Scientist: The target is a heme-binding protein from an unclassified Sphingomonas: MNANLHQARKFCESVLEHAERYNLNVSVVAVDKGGHLIAMYRTDHAIFASAEAARRKAVAASALAMPTSSMVDMFRNDPLVTTALSASGDMLVVPGGFPMIVDGNCVGGYGIAGGHYSEDEMLGGRALAALAGRDYEPA

The starting nanobody, numbered sequentially like the target, is: QVQLQESGGGLVQPGGSLRLSCAASGSIAGIDHVGWYRQAPGKQREPVAISVLGRYTSYAEPVKGRFTISRDNAQNKVYLQMNSLKPEDTAVYYCWLRGSGTSENSWGQGTQVTVSS

The predicted pose of the binder on its target:
């Protein structure tokens, strides 16, 4: 029930495949439940700031066990919480963060940054949809 | 745990259409992953259509362009529109949900789709 590199690589590679298809330049990051880095990929033309933004989105998704877009929706009428979490320096509550789920449990998080946050989310969402189709494969 | 019940299966001729419906016993508004799987006789259950956050979709190659997944959060239903059906689409179709940060996957009981000339 722990986050591992194999799962993180599958997600990140799927994000990179979609980023190439849509001609987007991003960083994608996977962290474990404690927020410690497992993997990080940055496309050749992604801006420097995208790597840290992606990491903070991953940490937010891991800590709260939900997509960062869902956090935004949840606190729409109470922005104090999202502002406070983002101001901590460890989390970024902006779309593009997704929890890493194994056997129904959140074991870490993923983050994508580099485009507009709607594009970041789209890349992660399509990657998860593709991987969810494979989660049913027998060992 | 949310309970799921599929409907809309049946016997159809090649080239025909069916619309599968999956009724959930509770709210699906917070459910991030919904999908349809199928299992043909003698084969493993395989994904057909997966939707993430209600808008990011993946379809199995044999069904791309013919099948469409959708959801209605207000009615707590998930749909699979199946057009241009082929004998190869014959299978039991299962509705599936997985929420983020929640417990186990929820599966329906399945509905039989038979495409026969």
């Amino acid at each position: 029930m722990n986050a591992n590199l194999h799962q993180a690589r599958k997600f990140c590679e799927s994000v990179l495949e979609h980023a190439e298809r849509y001609n987007l330049n991003v960083s994608v990051v996977a962290v474990d439940k404690g927020g410690h880095l497992i993997a990080m990929y940055r496309t050749d033309h992604a801006i420097f700031a995208s790597a840290e933004a992606a990491r903070r989105k991953a940490v937010a998704a891991s800590a709260l066990a939900m997509p960062t877009s869902s956090m935004v929706d949840m606190f729409r009428n109470d922005p104090l919480v999202t502002t406070a979490l983002s101001a901590s320096g460890d989390m970024l509550v902006v779309p593009g963060g997704f929890p890493m789920i194994v056997d129904g449990n959140c074991v870490g998080g993923y983050g994508i940054a580099g485009g507009h946050y709607s594009e970041d989310e789209m890349l992660g969402g399509r990657a998860l949809a593709a991987l969810a189709g494979r989660d049913y494969e027998p060992a | 745990q949310v309970q799921l019940q599929e409907s809309g299966g049946g016997l159809v001729q090649p080239g025909g259409s069916l619309r599968l419906s999956c009724a959930a016993s509770g709210s699906i508004a917070g459910i991030d992953h919904v999908g349809w799987y199928r299992q043909a006789p003698g084969k493993q259950r395989e994904p057909v259509a997966i939707s993430v956050l209600g808008r990011y979709t993946s379809y199995a190659e044999p069904v791309k362009g013919r099948f469409t997944i959708s959801r209605d959060n207000a009615q707590n239903k998930v749909y699979l529109q199946m057009n241009s059906l082929k004998p190869e689409d014959t299978a039991v179709y299962y509705c599936w949900l997985r929420g983020s940060g929640t417990s186990e996957n929820s599966w329906g009981q399945g509905t039989q789709v038979t495409v026969s000339s």

Colleague: Every structure and change in binding here is computed, not measured.

Scientist: The first step is A29R, at a CDR1 alanine with no steady target contact. Does it raise, lower or preserve predicted binding?

Colleague: It preserves it. Arg29 finds no lasting partner either, so the parent stays.

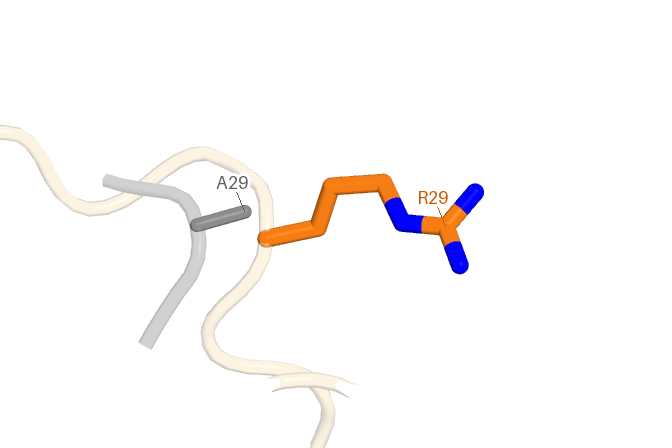
A29R, with no target residue close enough to draw; close-ups show old side chains gray, new ones orange and target residues blue. The close-ups each come from a single predicted structure, whose polar contacts are dashed; the text goes by what most predictions agree on, which may be fewer bonds.

Scientist: Next come S58G and T102S. Ser58 in CDR2 rests on target Ala129, while Thr102 in CDR3 has no steady contact. Is predicted binding better?

Colleague: Yes, it goes up, and this becomes the parent. Gly58 grazes target Ala129 and Ala132, and Ser102 stays free. Binder His33 gains target Ile101, while binder Pro47 loses Gly133. Removing a side chain may ease the fit, but this step can't separate the two changes.

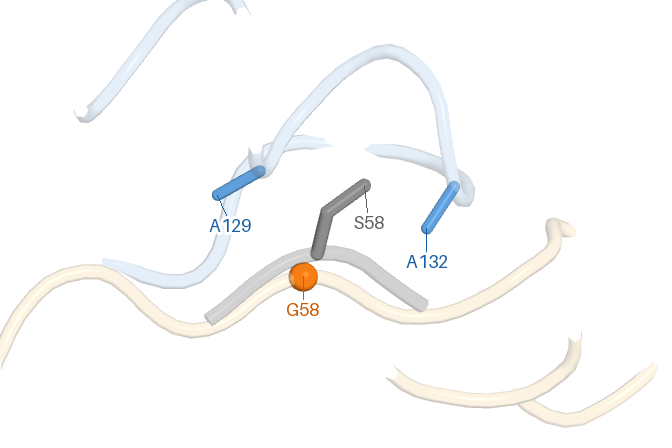
S58G beside target Ala129 and Ala132.

Scientist: Should G58F be avoided, given how lightly Gly58 touches those alanines?

Colleague: Yes, predicted binding drops sharply, and no reliable pose emerges. A phenyl ring probably has no room against that target helix. We keep glycine.

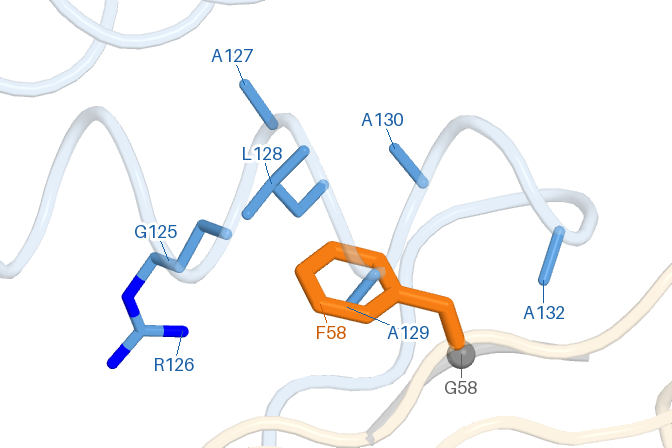
G58F overlaid on the parent's pose, near target Gly125 to Ala130 and Ala132.

Scientist: Now H33F with N105L. His33 in CDR1 contacts target Ile101, and Asn105 in CDR3 hydrogen-bonds to the target's Gly104 backbone and Asn105. Is predicted binding up, down or flat?

Colleague: Flat, so the parent stands. The nanobody docks differently, with Phe33 on target Leu64 and Leu85, and Leu105 skimming target Lys33. New hydrophobic packing may offset the lost hydrogen bonds.

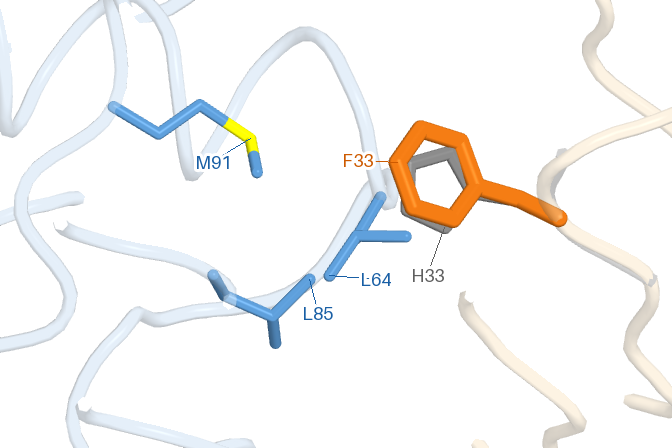
H33F with target Leu64, Leu85 and Met91.

Scientist: Tyr56 in CDR2 hydrogen-bonds to target Glu121 and lies on Met122 and Gly125. Ser100 in CDR3 touches target Met66. Does Y56L with S100H hurt?

Colleague: No, predicted binding is essentially unchanged, and neither is kept. The pose differs, though: Leu56 meets target Leu80, and His100 brushes Ser88. A similar outcome therefore needn't mean the old contacts survive.

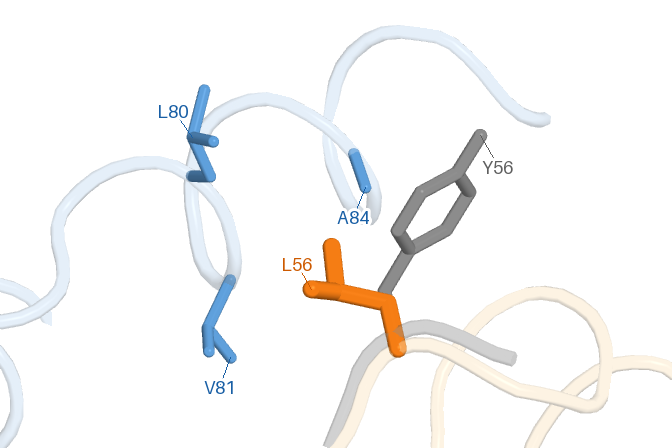
Y56L with target Leu80, Val81 and Ala84.

Scientist: Does H33Y alone, replacing the histidine against target Ile101, gain or lose affinity?

Colleague: It gains predicted affinity and becomes the parent. Tyr33 lies against target Pro67 and Pro99, although binder Tyr56 loses its hydrogen bond to Glu121. Aromatic rings pack well on prolines, which may explain the gain.

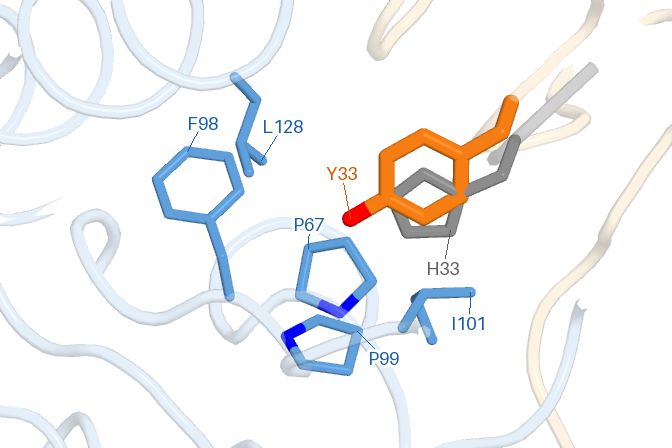
H33Y among target Pro67, Phe98, Pro99, Ile101 and Leu128.

Scientist: Does S100T, at the serine on target Met66, raise, lower or preserve binding?

Colleague: It's predicted to preserve it. Thr100 only grazes target Ser70 and Met74, so the extra methyl seems to add little. Serine stays.

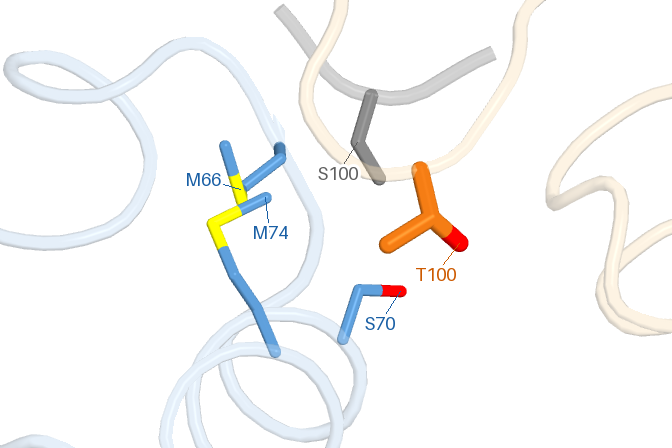
S100T near target Met66, Ser70 and Met74.

Scientist: In CDR2, Val52 contacts target Leu128, and Tyr56 covers Met122, Gly125 and Arg126. Does V52L with Y56R bind better?

Colleague: No, predicted binding stays about the same, and the parent remains. In a different pose, Leu52 meets target Phe75 and Val81, while Arg56 touches Val81 and forms a salt bridge with Asp78. The pair apparently trades one interface for a comparable one.

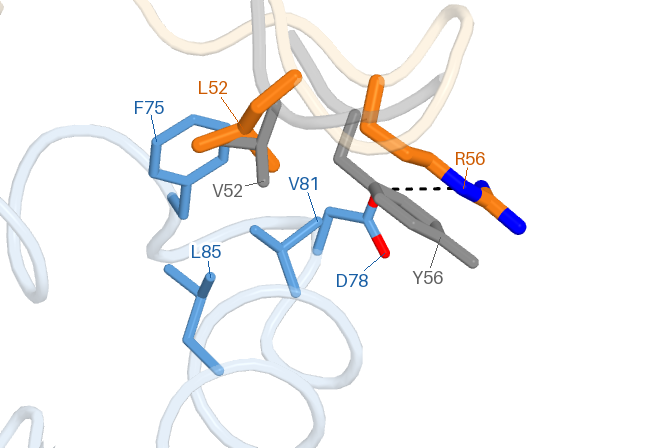
V52L and Y56R with target Phe75, Asp78, Val81 and Leu85.

Scientist: Gly58 just brushes target Ala129. Should restoring serine, G58S, be avoided?

Colleague: Yes, predicted binding falls steeply, so glycine stays. Ser58 presses on Ala129 and the pose shifts. Binder Tyr56 gains contacts with Glu121, and Trp96 with Tyr136. But Tyr33 loses Pro99, and binder Arg98 and Asn105 lose hydrogen bonds to the target backbone at Ala65 and Gly104. Even a small side chain seems to unseat this parent, suggesting that glycine contributed to the earlier paired gain.

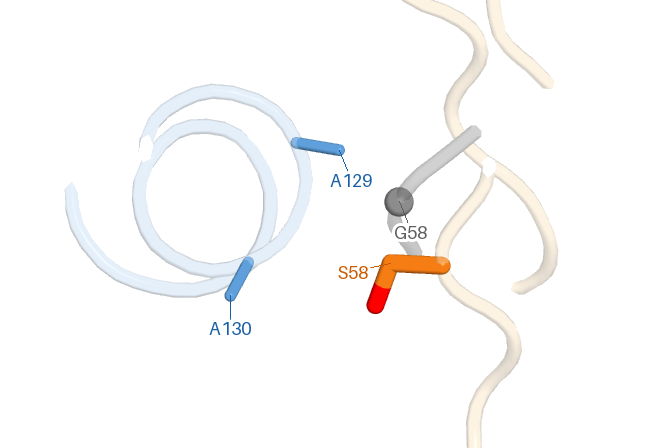
G58S beside target Ala129 and Ala130.

Scientist: Gly101 in CDR3 skims target Ala65 and Met66. Up, down or flat after G101D?

Colleague: Flat in the prediction, and it isn't kept. Asp101 lightly touches target Met66 and Met74, while binder Ser100 loses Met66. The charge is probably tolerated because it sits at the rim.

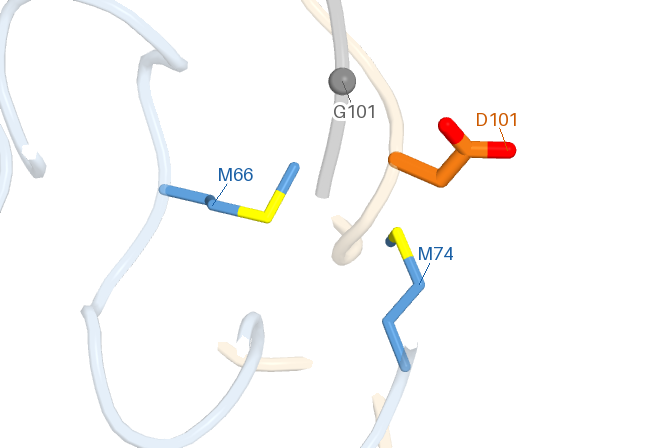
G101D near target Met66 and Met74.

Scientist: Leu53 in CDR2 nestles against target Pro67, Phe98 and Glu121. Does L53S hurt?

Colleague: Yes, it badly hurts predicted binding, leaving no dependable pose. Serine is likely too small and polar to cover the proline and phenylalanine. Leucine stays.

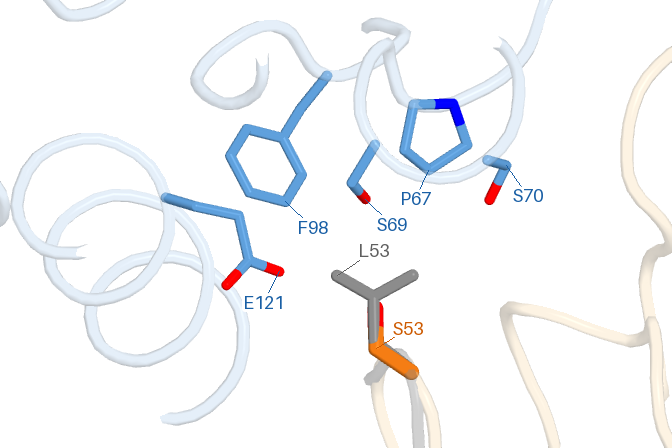
L53S with target Pro67, Ser69, Ser70, Phe98 and Glu121.

Scientist: With Tyr33 now in the parent and Gly58 grazing target Ala129, does G58F gain or lose affinity?

Colleague: It loses a great deal of predicted affinity, again without a credible pose, and is dropped. As with serine, crowding against the helix is the likely cause.

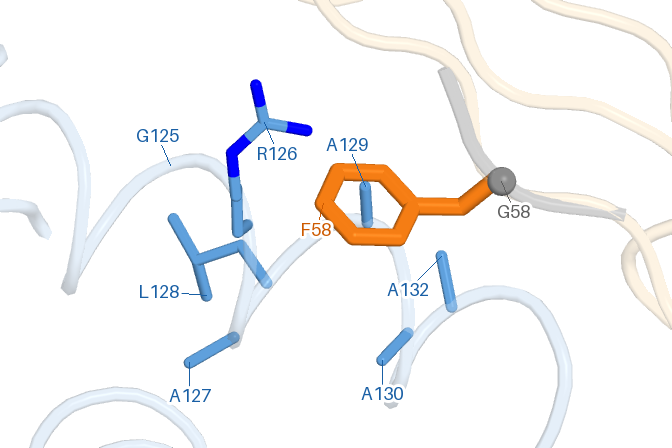
G58F overlaid on the parent's pose, near target Gly125 to Ala130 and Ala132.

Scientist: Val34 in CDR1 has no steady target contact. Does V34A raise, lower or preserve binding?

Colleague: It raises predicted binding greatly, giving a new parent. Ala34 makes no steady contact either, but the pose shifts. Binder Tyr33 gains target Tyr136, and framework Tyr37 and Pro47 gain Glu137 and Arg134. Binder Tyr56 loses Arg126, Ser100 loses Met66, and Arg98 loses its hydrogen bond to Ala65. The effect looks indirect, perhaps through how the nanobody's own loops settle, and the contacts alone don't explain its size.

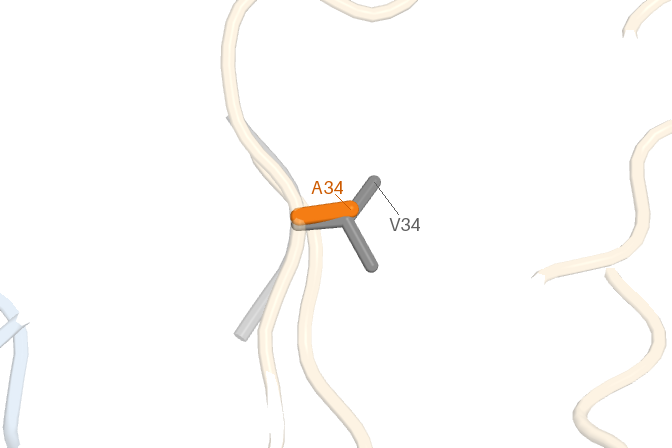
V34A, with no target residue close enough to draw.

Scientist: In this parent, Tyr56 hydrogen-bonds to target Glu121 and packs against it, Met122 and Gly125. Does Y56V bind better?

Colleague: No, it's predicted to bind far worse, so tyrosine stays. The nanobody docks differently, with Val56 on target Phe75 and Val81. Valine has neither the hydroxyl nor the broad ring that probably holds CDR2 on the helix.

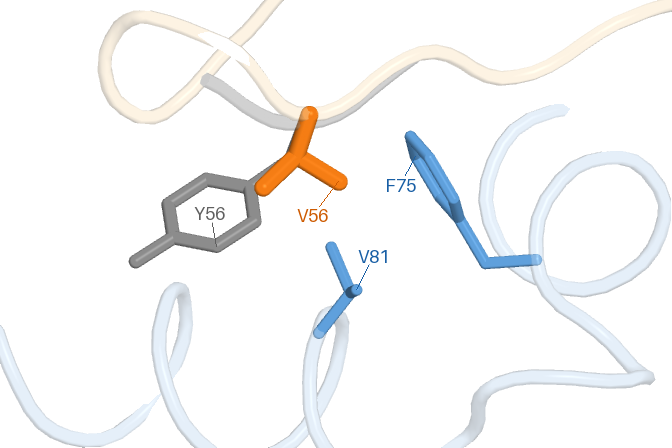
Y56V with target Phe75 and Val81.

Scientist: Should L53E be avoided, where leucine contacts target Pro67, Phe98 and Glu121?

Colleague: Yes, predicted binding collapses, with no trustworthy pose, and we keep leucine. Glutamate would put a negative charge on a hydrophobic patch beside Glu121. Taken with serine, this suggests the position needs nonpolar bulk.

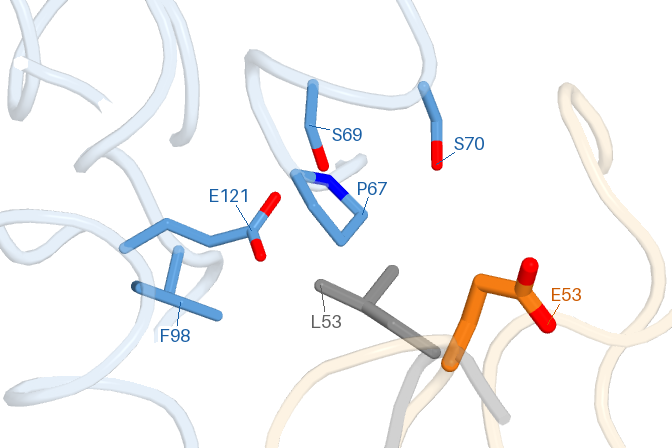
L53E overlaid on the parent's pose, with target Pro67, Ser69, Ser70, Phe98 and Glu121.

Scientist: And Y56S, replacing the tyrosine on target Glu121, Met122 and Gly125: up, down or flat?

Colleague: Far down in the prediction, so it's dropped. Ser56 lands on target Val81 in another pose, suggesting a hydroxyl without the ring isn't enough. Every replacement here comes with a different pose, though leucine and arginine, each paired with another change in an earlier parent, come out level.

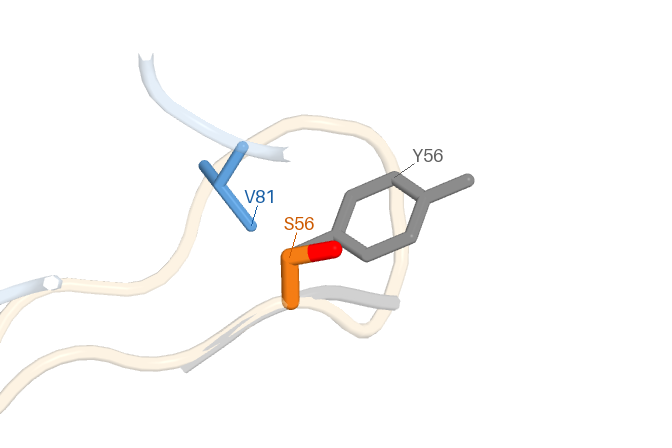
Y56S beside target Val81.

Scientist: Which design is best overall?

Colleague: The one carrying H33Y, V34A, S58G and T102S. Its interface is confidently modelled, and it's predicted to bind far better than the start: QVQLQESGGGLVQPGGSLRLSCAASGSIAGIDYAGWYRQAPGKQREPVAISVLGRYTGYAEPVKGRFTISRDNAQNKVYLQMNSLKPEDTAVYYCWLRGSGSSENSWGQGTQVTVSS

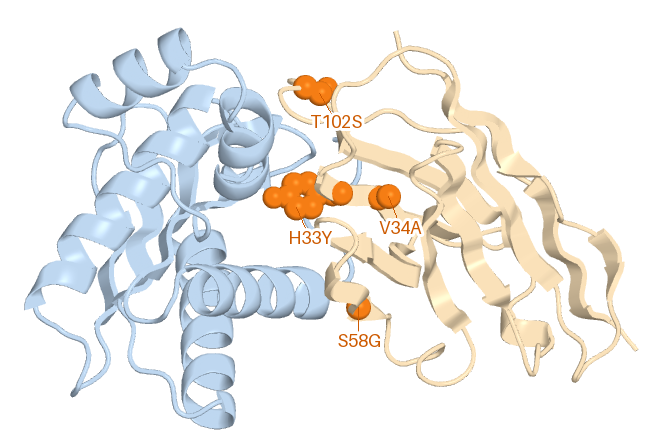
The final complex, target pale blue and binder pale orange, with side chains that differ from the start as orange spheres.

Scientist: What does this target want from a binder?

Colleague: The predictions favor hydrophobic Leu53 on target Pro67 and Phe98, and aromatic Tyr33 across Pro99, Leu128 and Tyr136. They favor Tyr56 along the helix at Glu121, Met122 and Gly125, hydrogen-bonding to the glutamate with which binder Arg55 forms a salt bridge. Small residues matter too: glycine at binder position 58, and alanine at 34 away from the contact surface.

In the model, binder Ile50 and Val52 add nonpolar packing around target Ala129, while Tyr37, Pro47, Trp96 and Trp107 cover the target loop from Gly133 to Pro138. Binder Arg98 and Asn105 hydrogen-bond to the backbone at Gly104 and Tyr136. None of these is changed alone, so their importance is less certain.

The changes at binder positions 29, 100 and 101 make little predicted difference. What the predictions disfavor is a polar or acidic residue at 53, a small replacement at 56, or a side chain at 58.